Substitutions in a minibinder against a DUF3067 domain-containing protein

The target was a DUF3067 domain-containing protein from Synechococcales, with this sequence: MATGPLTAAEVCALLQQRWGASYDVHLIQRRRRIYLQIMWCYLEQLSFPLDESTYMARLMDLVETVNQLGKGEAVRTWLRTTTDRPRLGKALSLPLL

The starting binder had this sequence: FPESYSLGVKKEDGKWYVVLKDGDKVVAHLLIDADTEEEAKRMLKENLDFYREVVREIIKNLQ

Here is the predicted structure of the unmutated complex.
Amino acid sequence: MATGPLTAAEVCALLQQRWGASYDVHLIQRRRRIYLQIMWCYLEQLSFPLDESTYMARLMDLVETVNQLGKGEAVRTWLRTTTDRPRLGKALSLPLL
Amino acid sequence: FPESYSLGVKKEDGKWYVVLKDGDKVVAHLLIDADTEEEAKRMLKENLDFYREVVREIIKNLQ
Repeated sequence: MATGPLTAAEVCALLQQRWGASYDVHLIQRRRRIYLQIMWCYLEQLSFPLDESTYMARLMDLVETVNQLGKGEAVRTWLRTTTDRPRLGKALSLPLL
Repeated sequence: FPESYSLGVKKEDGKWYVVLKDGDKVVAHLLIDADTEEEAKRMLKENLDFYREVVREIIKNLQ
């Protein structure tokens, strides 16, 4: 049962459950829109530039913004139900605003 | 903008962001399509009305 604000731990758990890795997540502005974007690089890669604590801190800040935009449930639902997956050259994007 | 809110640009890991703050608290950290500080600052200026709308939405959802 989905309840309350989205959390960084919940997002990380969903990424692991769905795709087996802690994928890099951004809020991106393109033109006059904001998207949540899941990239194809991930924390567990040797080449990933952030350590786990920095990754989690950034994810916590991102999730707080998502909640402040009133989009926590939309993101939770999308992560559970999307039929796409991140892969080299293909990020996933969810419009938020 | 409410008086406590501020906007800036910041480079992290080779990428440019618009950072929206309420006092010292980061409220939004938005990746933008800019390659230089000059371009990032120009995009911030050109989109002030958009960032004002984002702030309004955030405040609306706090109520």

All structures and binding outcomes here were predicted by computation, and none was measured.

The first variant carried L31F and Y51L. In the binder's third strand, Leu31 lay against the target's His26 and Ile28 and paired its backbone with Leu27 and Gln29, while Tyr51, in the binder's helix, hydrogen-bonded to that same Gln29. The variant was predicted to bind far less strongly than the starting design, which remained the template, the best design so far and the base for further substitutions. No reliable bound arrangement emerged. A ring may have crowded the paired strands, or the tyrosine's hydrogen bond may have been missed.

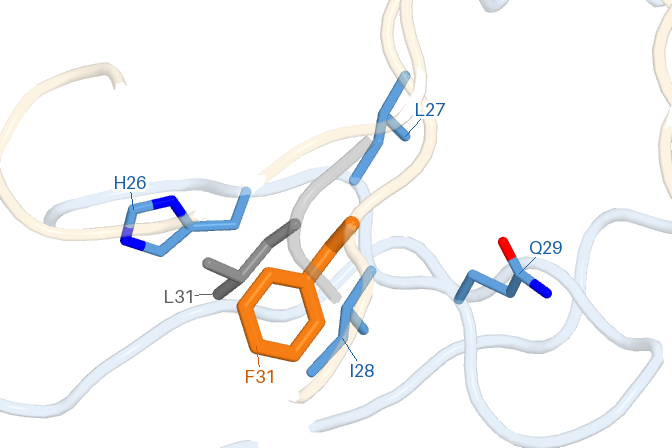
L31F is overlaid on the starting pose near target His26, Leu27, Ile28 and Gln29, with the old side chain gray, the new one orange and target residues blue. Each close-up shows one of several predicted models, with close polar atoms joined by dashes; some don't hold up in repeat predictions, and the text doesn't count them.

Next came E57I, in the binder's helix, where Glu57 rested against the target's Leu97. When it was introduced, predicted binding improved, and the variant became the template. Ile57 reached both Leu69 and Leu97 of the target, although binder Val54 lost touch with target Ile34. A branched hydrocarbon probably suited these leucines better than a charged carboxylate did.

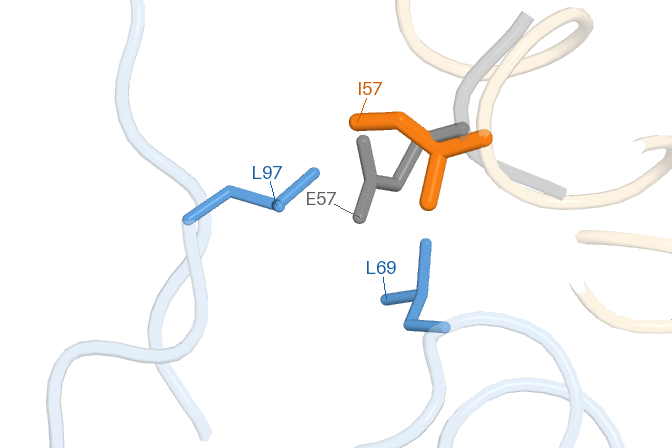
E57I is shown with target Leu69 and Leu97.

I32T and I58D were then tried together. The binder's loop residue Ile32 touched target Gln29, and its helical Ile58 sat against target Gln68 and Leu69. With both in place, the modelled binder fell far short of the template and had no dependable pose. Pressing a charge against leucine is usually costly, though the threonine may have contributed too.

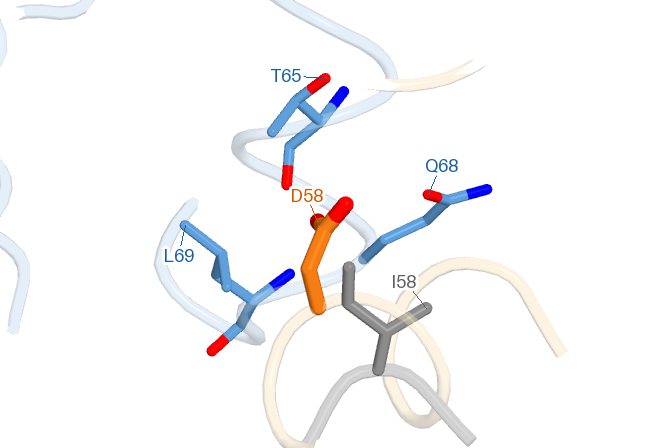
I58D is overlaid on the template's pose near target Thr65, Gln68 and Leu69.

Another variant combined K25Y with I32F. Lys25, in the binder's third strand, formed a salt bridge with target Glu64, and Ile32 leaned on target Gln29. This variant was predicted to bind much less strongly than the template, and it could not be placed on the target with confidence. Losing the charge pair or crowding the loop could each account for that.

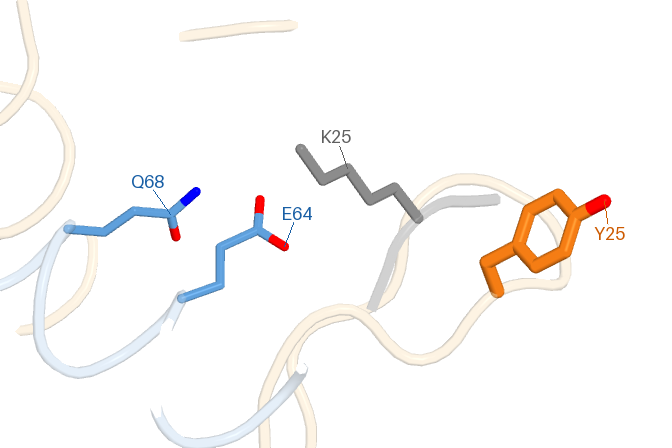
K25Y is overlaid on the template's pose near target Glu64 and Gln68.

V27Q changed a third-strand residue whose backbone hydrogen-bonded to target Thr65. Introducing it weakened predicted binding. Gln27 kept that bond and added one to target Gln68, so the contacts did not explain the loss. Valine's preference for strands may have mattered more than the added bond.

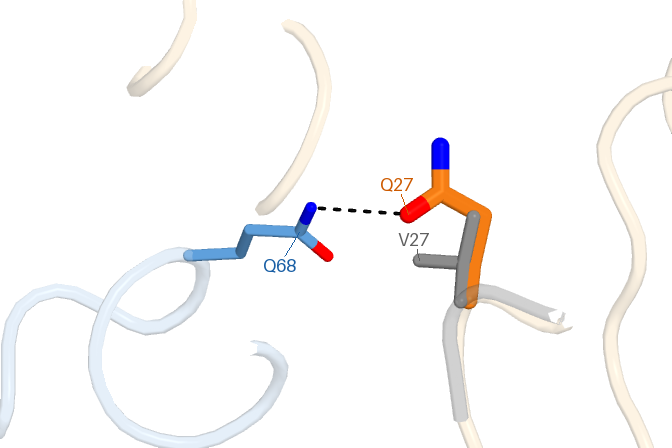
V27Q is shown with target Gln68.

D13F and H29R arrived together. Asp13, in a binder loop, made a salt bridge with target Arg58, while His29, in the third strand, only grazed target Leu27. With these in place, the binder was predicted to outbind the template, and both were carried forward alongside E57I. Phe13 lay across the target's Leu50, Thr54 and Arg58. Arg29 formed a salt bridge with target Asp61 and lay against Arg58 despite their like charges, and the binder's Tyr17 gained hydrogen bonds to target His26 and Arg58. The broader packing and new polar contacts plausibly outweighed the lost salt bridge, but neither substitution was tested alone.

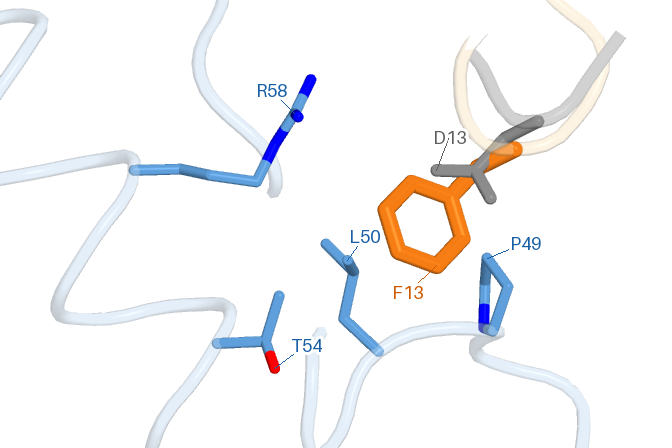
D13F is shown with target Pro49, Leu50, Thr54 and Arg58.

L30V and N47E were made on this new template. The binder's strand residue Leu30 touched target Ile34, and its helical Asn47 brushed target Gln29, Arg31 and Arg32. The variant was computed to bind less strongly. Val30 met target Ile28, Gln29 and Ile34, and Glu47 paired with Arg32, but among other losses, binder Leu31 gave up its backbone bond to Gln29. Disturbed strand pairing may have cost more than the new contacts returned.

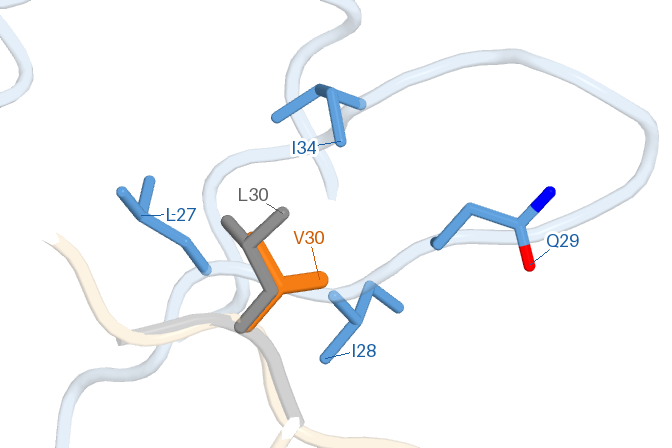
L30V is shown with target Leu27, Ile28, Gln29 and Ile34.

M43F replaced a methionine in the binder's helix that had no lasting contact with the target. When it was introduced, predicted binding was essentially unchanged, and the template was kept. Phe43 settled against target Gln29 and binder Asn47 hydrogen-bonded to it, while binder Ile32 let go of it and Tyr17 lost its bond to target His26. Gains and losses seemed to cancel.

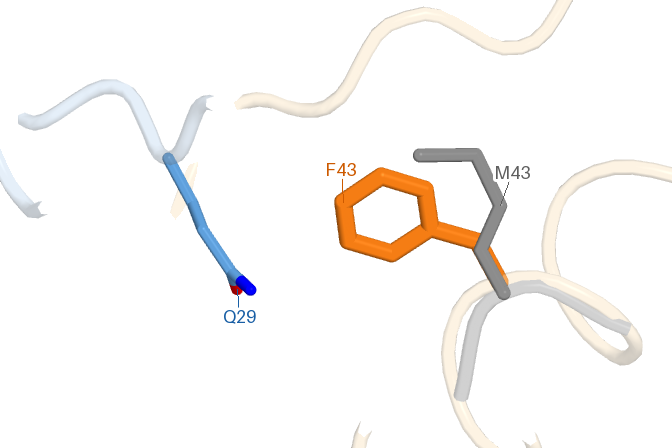
M43F is shown with target Gln29.

Y17D altered the binder's second strand, where Tyr17 hydrogen-bonded to target His26 and Arg58. With it in place, the modelled binder underperformed the template by a wide margin. Asp17 made no persistent contact, and binder Arg29 no longer rested on Arg58. Although its charge complemented the arginine, aspartate was probably too short to take over from tyrosine.

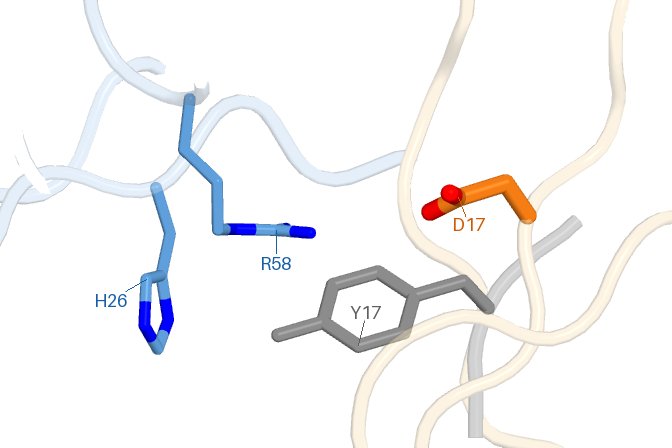
Y17D is shown with target His26 and Arg58.

K15R was then paired with M43F. Lys15, in the binder's second strand, skimmed target Asp24 and His26, and Met43 had no regular partner. The variant was predicted to bind about as strongly as the template and was not adopted. Arg15 scarcely reached His26, and Phe43 again gained target Gln29 as binder Ile32 lost it, apparently an even trade.

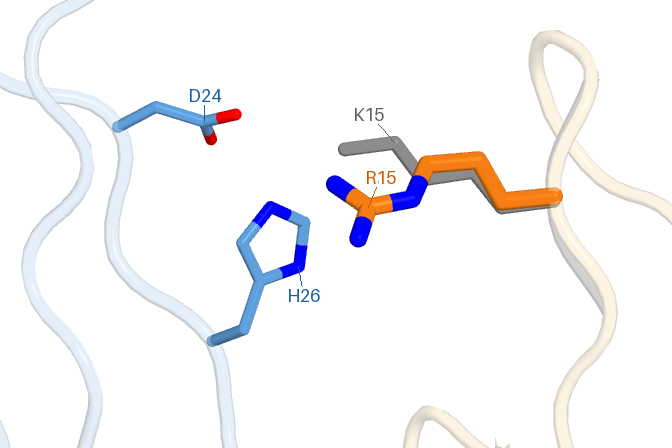
K15R is shown with target Asp24 and His26.

M43F was also combined with D35K, in a binder loop; neither original residue held on to the target. Introducing the pair left computed binding about level, and the template stood. Lys35 found no partner and Phe43 repeated its exchange at target Gln29, suggesting that the charge at position 35 mattered little.

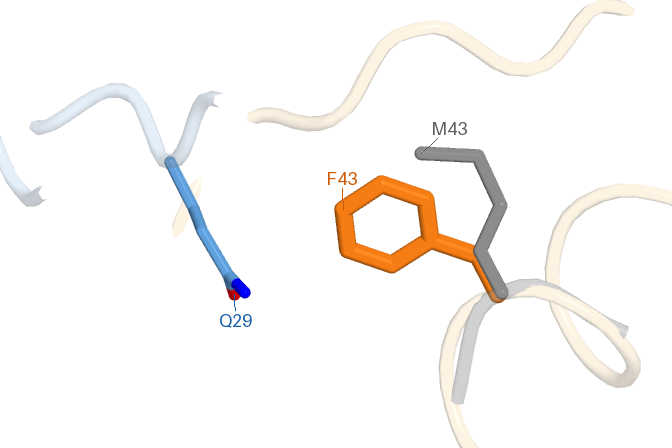
M43F is shown beside target Gln29.

E12D and I58Y followed. Glu12, in the binder's first strand, formed a salt bridge with target Arg58, and Ile58 touched target Gln68 and Leu69. With both in place, the binder was predicted to underperform the template. Asp12 kept the bridge, but Tyr58 touched only Gln68, and binder Phe13 slipped from target Thr54 and Arg58 toward Pro49. Poorer packing at either site could have been responsible.

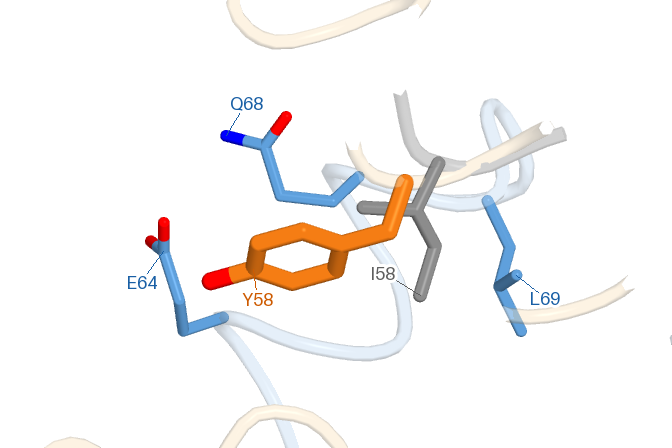
I58Y is shown with target Glu64, Gln68 and Leu69.

The next variant carried A28L and I32L. Ala28, in the binder's third strand, made glancing contact with target Thr65, and Ile32 lay on target Gln29. The variant was expected to bind about as strongly as the template, which was retained. Leu28 stayed marginal and Leu32 kept the Gln29 contact, so a similar aliphatic side chain seemed acceptable in the loop.

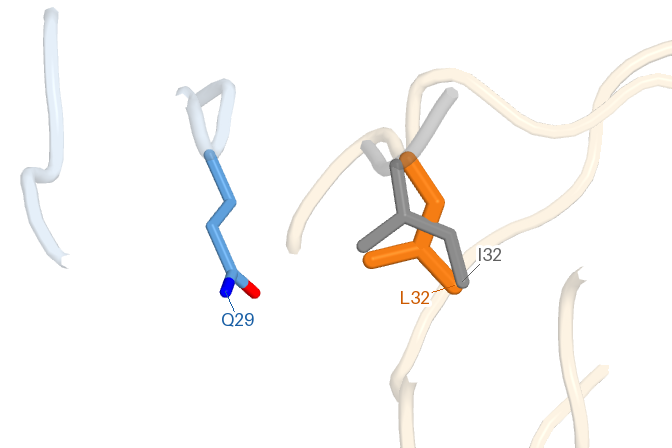
I32L is shown with target Gln29.

A34E changed a binder loop residue with no stable target contact. When it was introduced, predicted binding hardly moved, and it was not carried forward. Glu34 also stayed clear of the target, which probably explained the indifference, although neighboring Asp33 gained a salt bridge with target Arg30 amid other shifts.

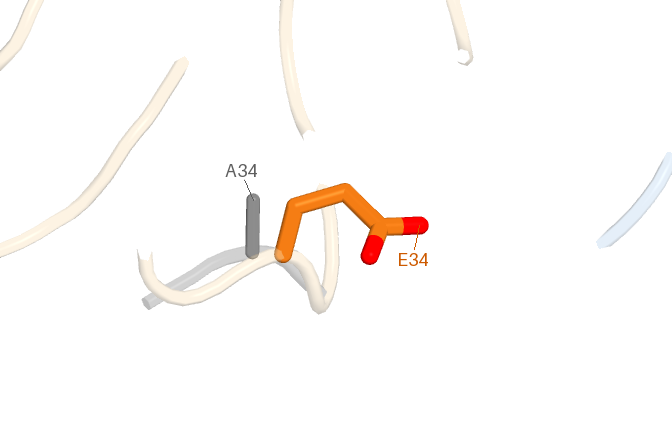
A34E is shown with no target residue near enough to draw.

F13W enlarged the binder's loop ring that covered target Leu50, Thr54 and Arg58. With tryptophan in place, the modelled binder fell far below the template. Trp13 still touched Leu50 and Arg58, but not Thr54. Meanwhile, binder Glu12 lost its bridge to Arg58, and binder Tyr17 lost its bonds to target His26 and Arg58. The larger ring likely disrupted the surrounding polar network.

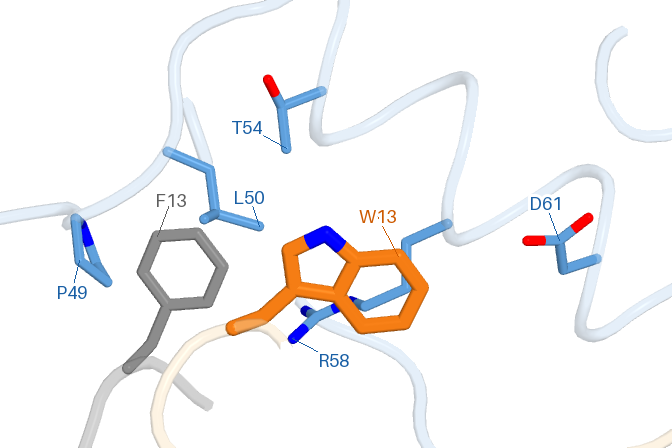
F13W is shown with target Pro49, Leu50, Thr54, Arg58 and Asp61.

Y17E came with I58H, replacing the tyrosine bonded to target His26 and Arg58 and the isoleucine against target Gln68 and Leu69. The variant was predicted to bind far less strongly than the template. Glu17 made no lasting contact, while His58 hydrogen-bonded to Gln68 but left Leu69. Given Y17D, losing the tyrosine may have been enough, though the histidine's share could not be separated.

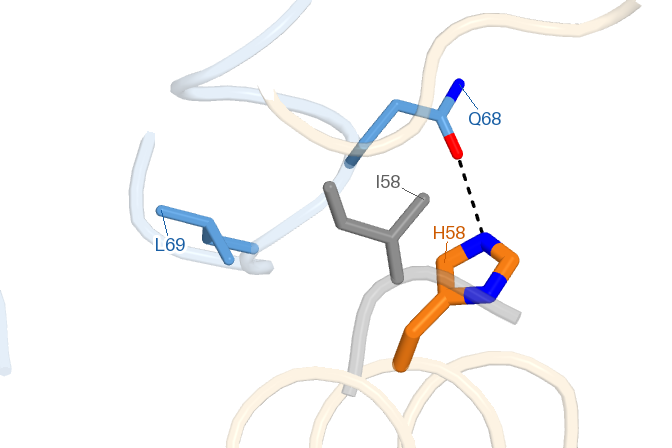
I58H is shown with target Gln68 and Leu69.

K15R was also tried alone, at the binder lysine that skimmed target Asp24 and His26. Introducing it left predicted binding much the same, and the template was kept. Arg15 only brushed target His26 and Met39, so this exchange of positive side chains was probably too peripheral to matter.

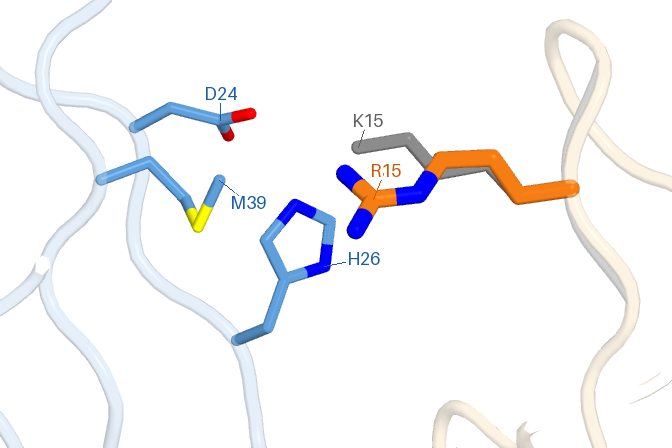
K15R is shown with target Asp24, His26 and Met39.

D49Q neutralized a residue in the binder's helix that formed a salt bridge with target Arg32. With it in place, the binder was predicted to match the template, and did not replace it. Gln49 had no consistent partner, while binder Ile57 regained contact with target Leu69. The bridge may have been worth little, as is common for charge pairs exposed to water.

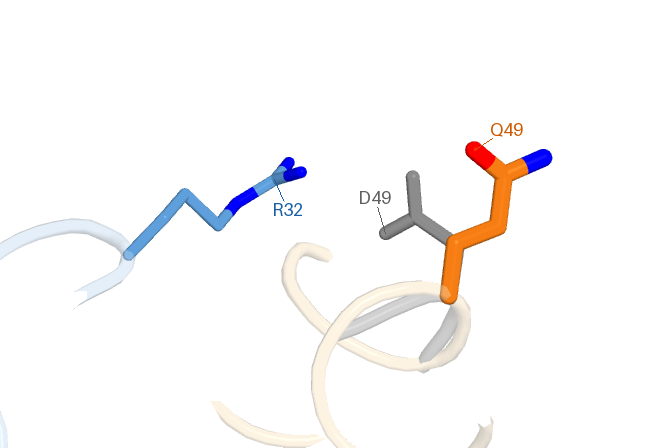
D49Q is shown with target Arg32.

The best design overall carried E57I, D13F and H29R. It had a confidently modelled interface and was predicted to bind far more strongly than the starting binder.

Its sequence was: FPESYSLGVKKEFGKWYVVLKDGDKVVARLLIDADTEEEAKRMLKENLDFYREVVRIIIKNLQ

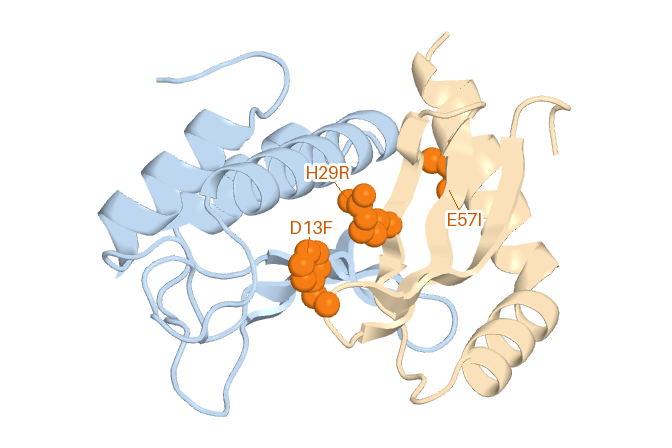
The final complex is shown with the target pale blue, the binder pale orange and the side chains changed by D13F, H29R and E57I as orange spheres.

So what did this target want from a binder? Around the target's Arg58, the predictions favored phenylalanine at binder position 13 and tyrosine at 17, accompanied by Glu12 pairing with Arg58 and Arg29 with target Asp61. Tryptophan at 13 and an acid at 17 were the clearest things to avoid. Along the target's strand from His26 to Gln29, they favored intact backbone pairing, with the binder keeping Val27, Leu30, Leu31 and isoleucine or leucine at 32, and with its Phe50 and Tyr51 against Gln29. Much of that evidence came from paired substitutions, and Phe50 was never varied.

Near the target's Leu69 and Leu97, the predictions favored isoleucine at binder positions 57 and 58; variants with a charged or aromatic residue at 58 all fared worse, though each carried another substitution. The changes tried at binder positions 15, 28, 34, 35, 43 and 49 made little difference. Overall, the predictions favored well-sized nonpolar side chains and a preserved network around target Arg58 over simply adding polar contacts.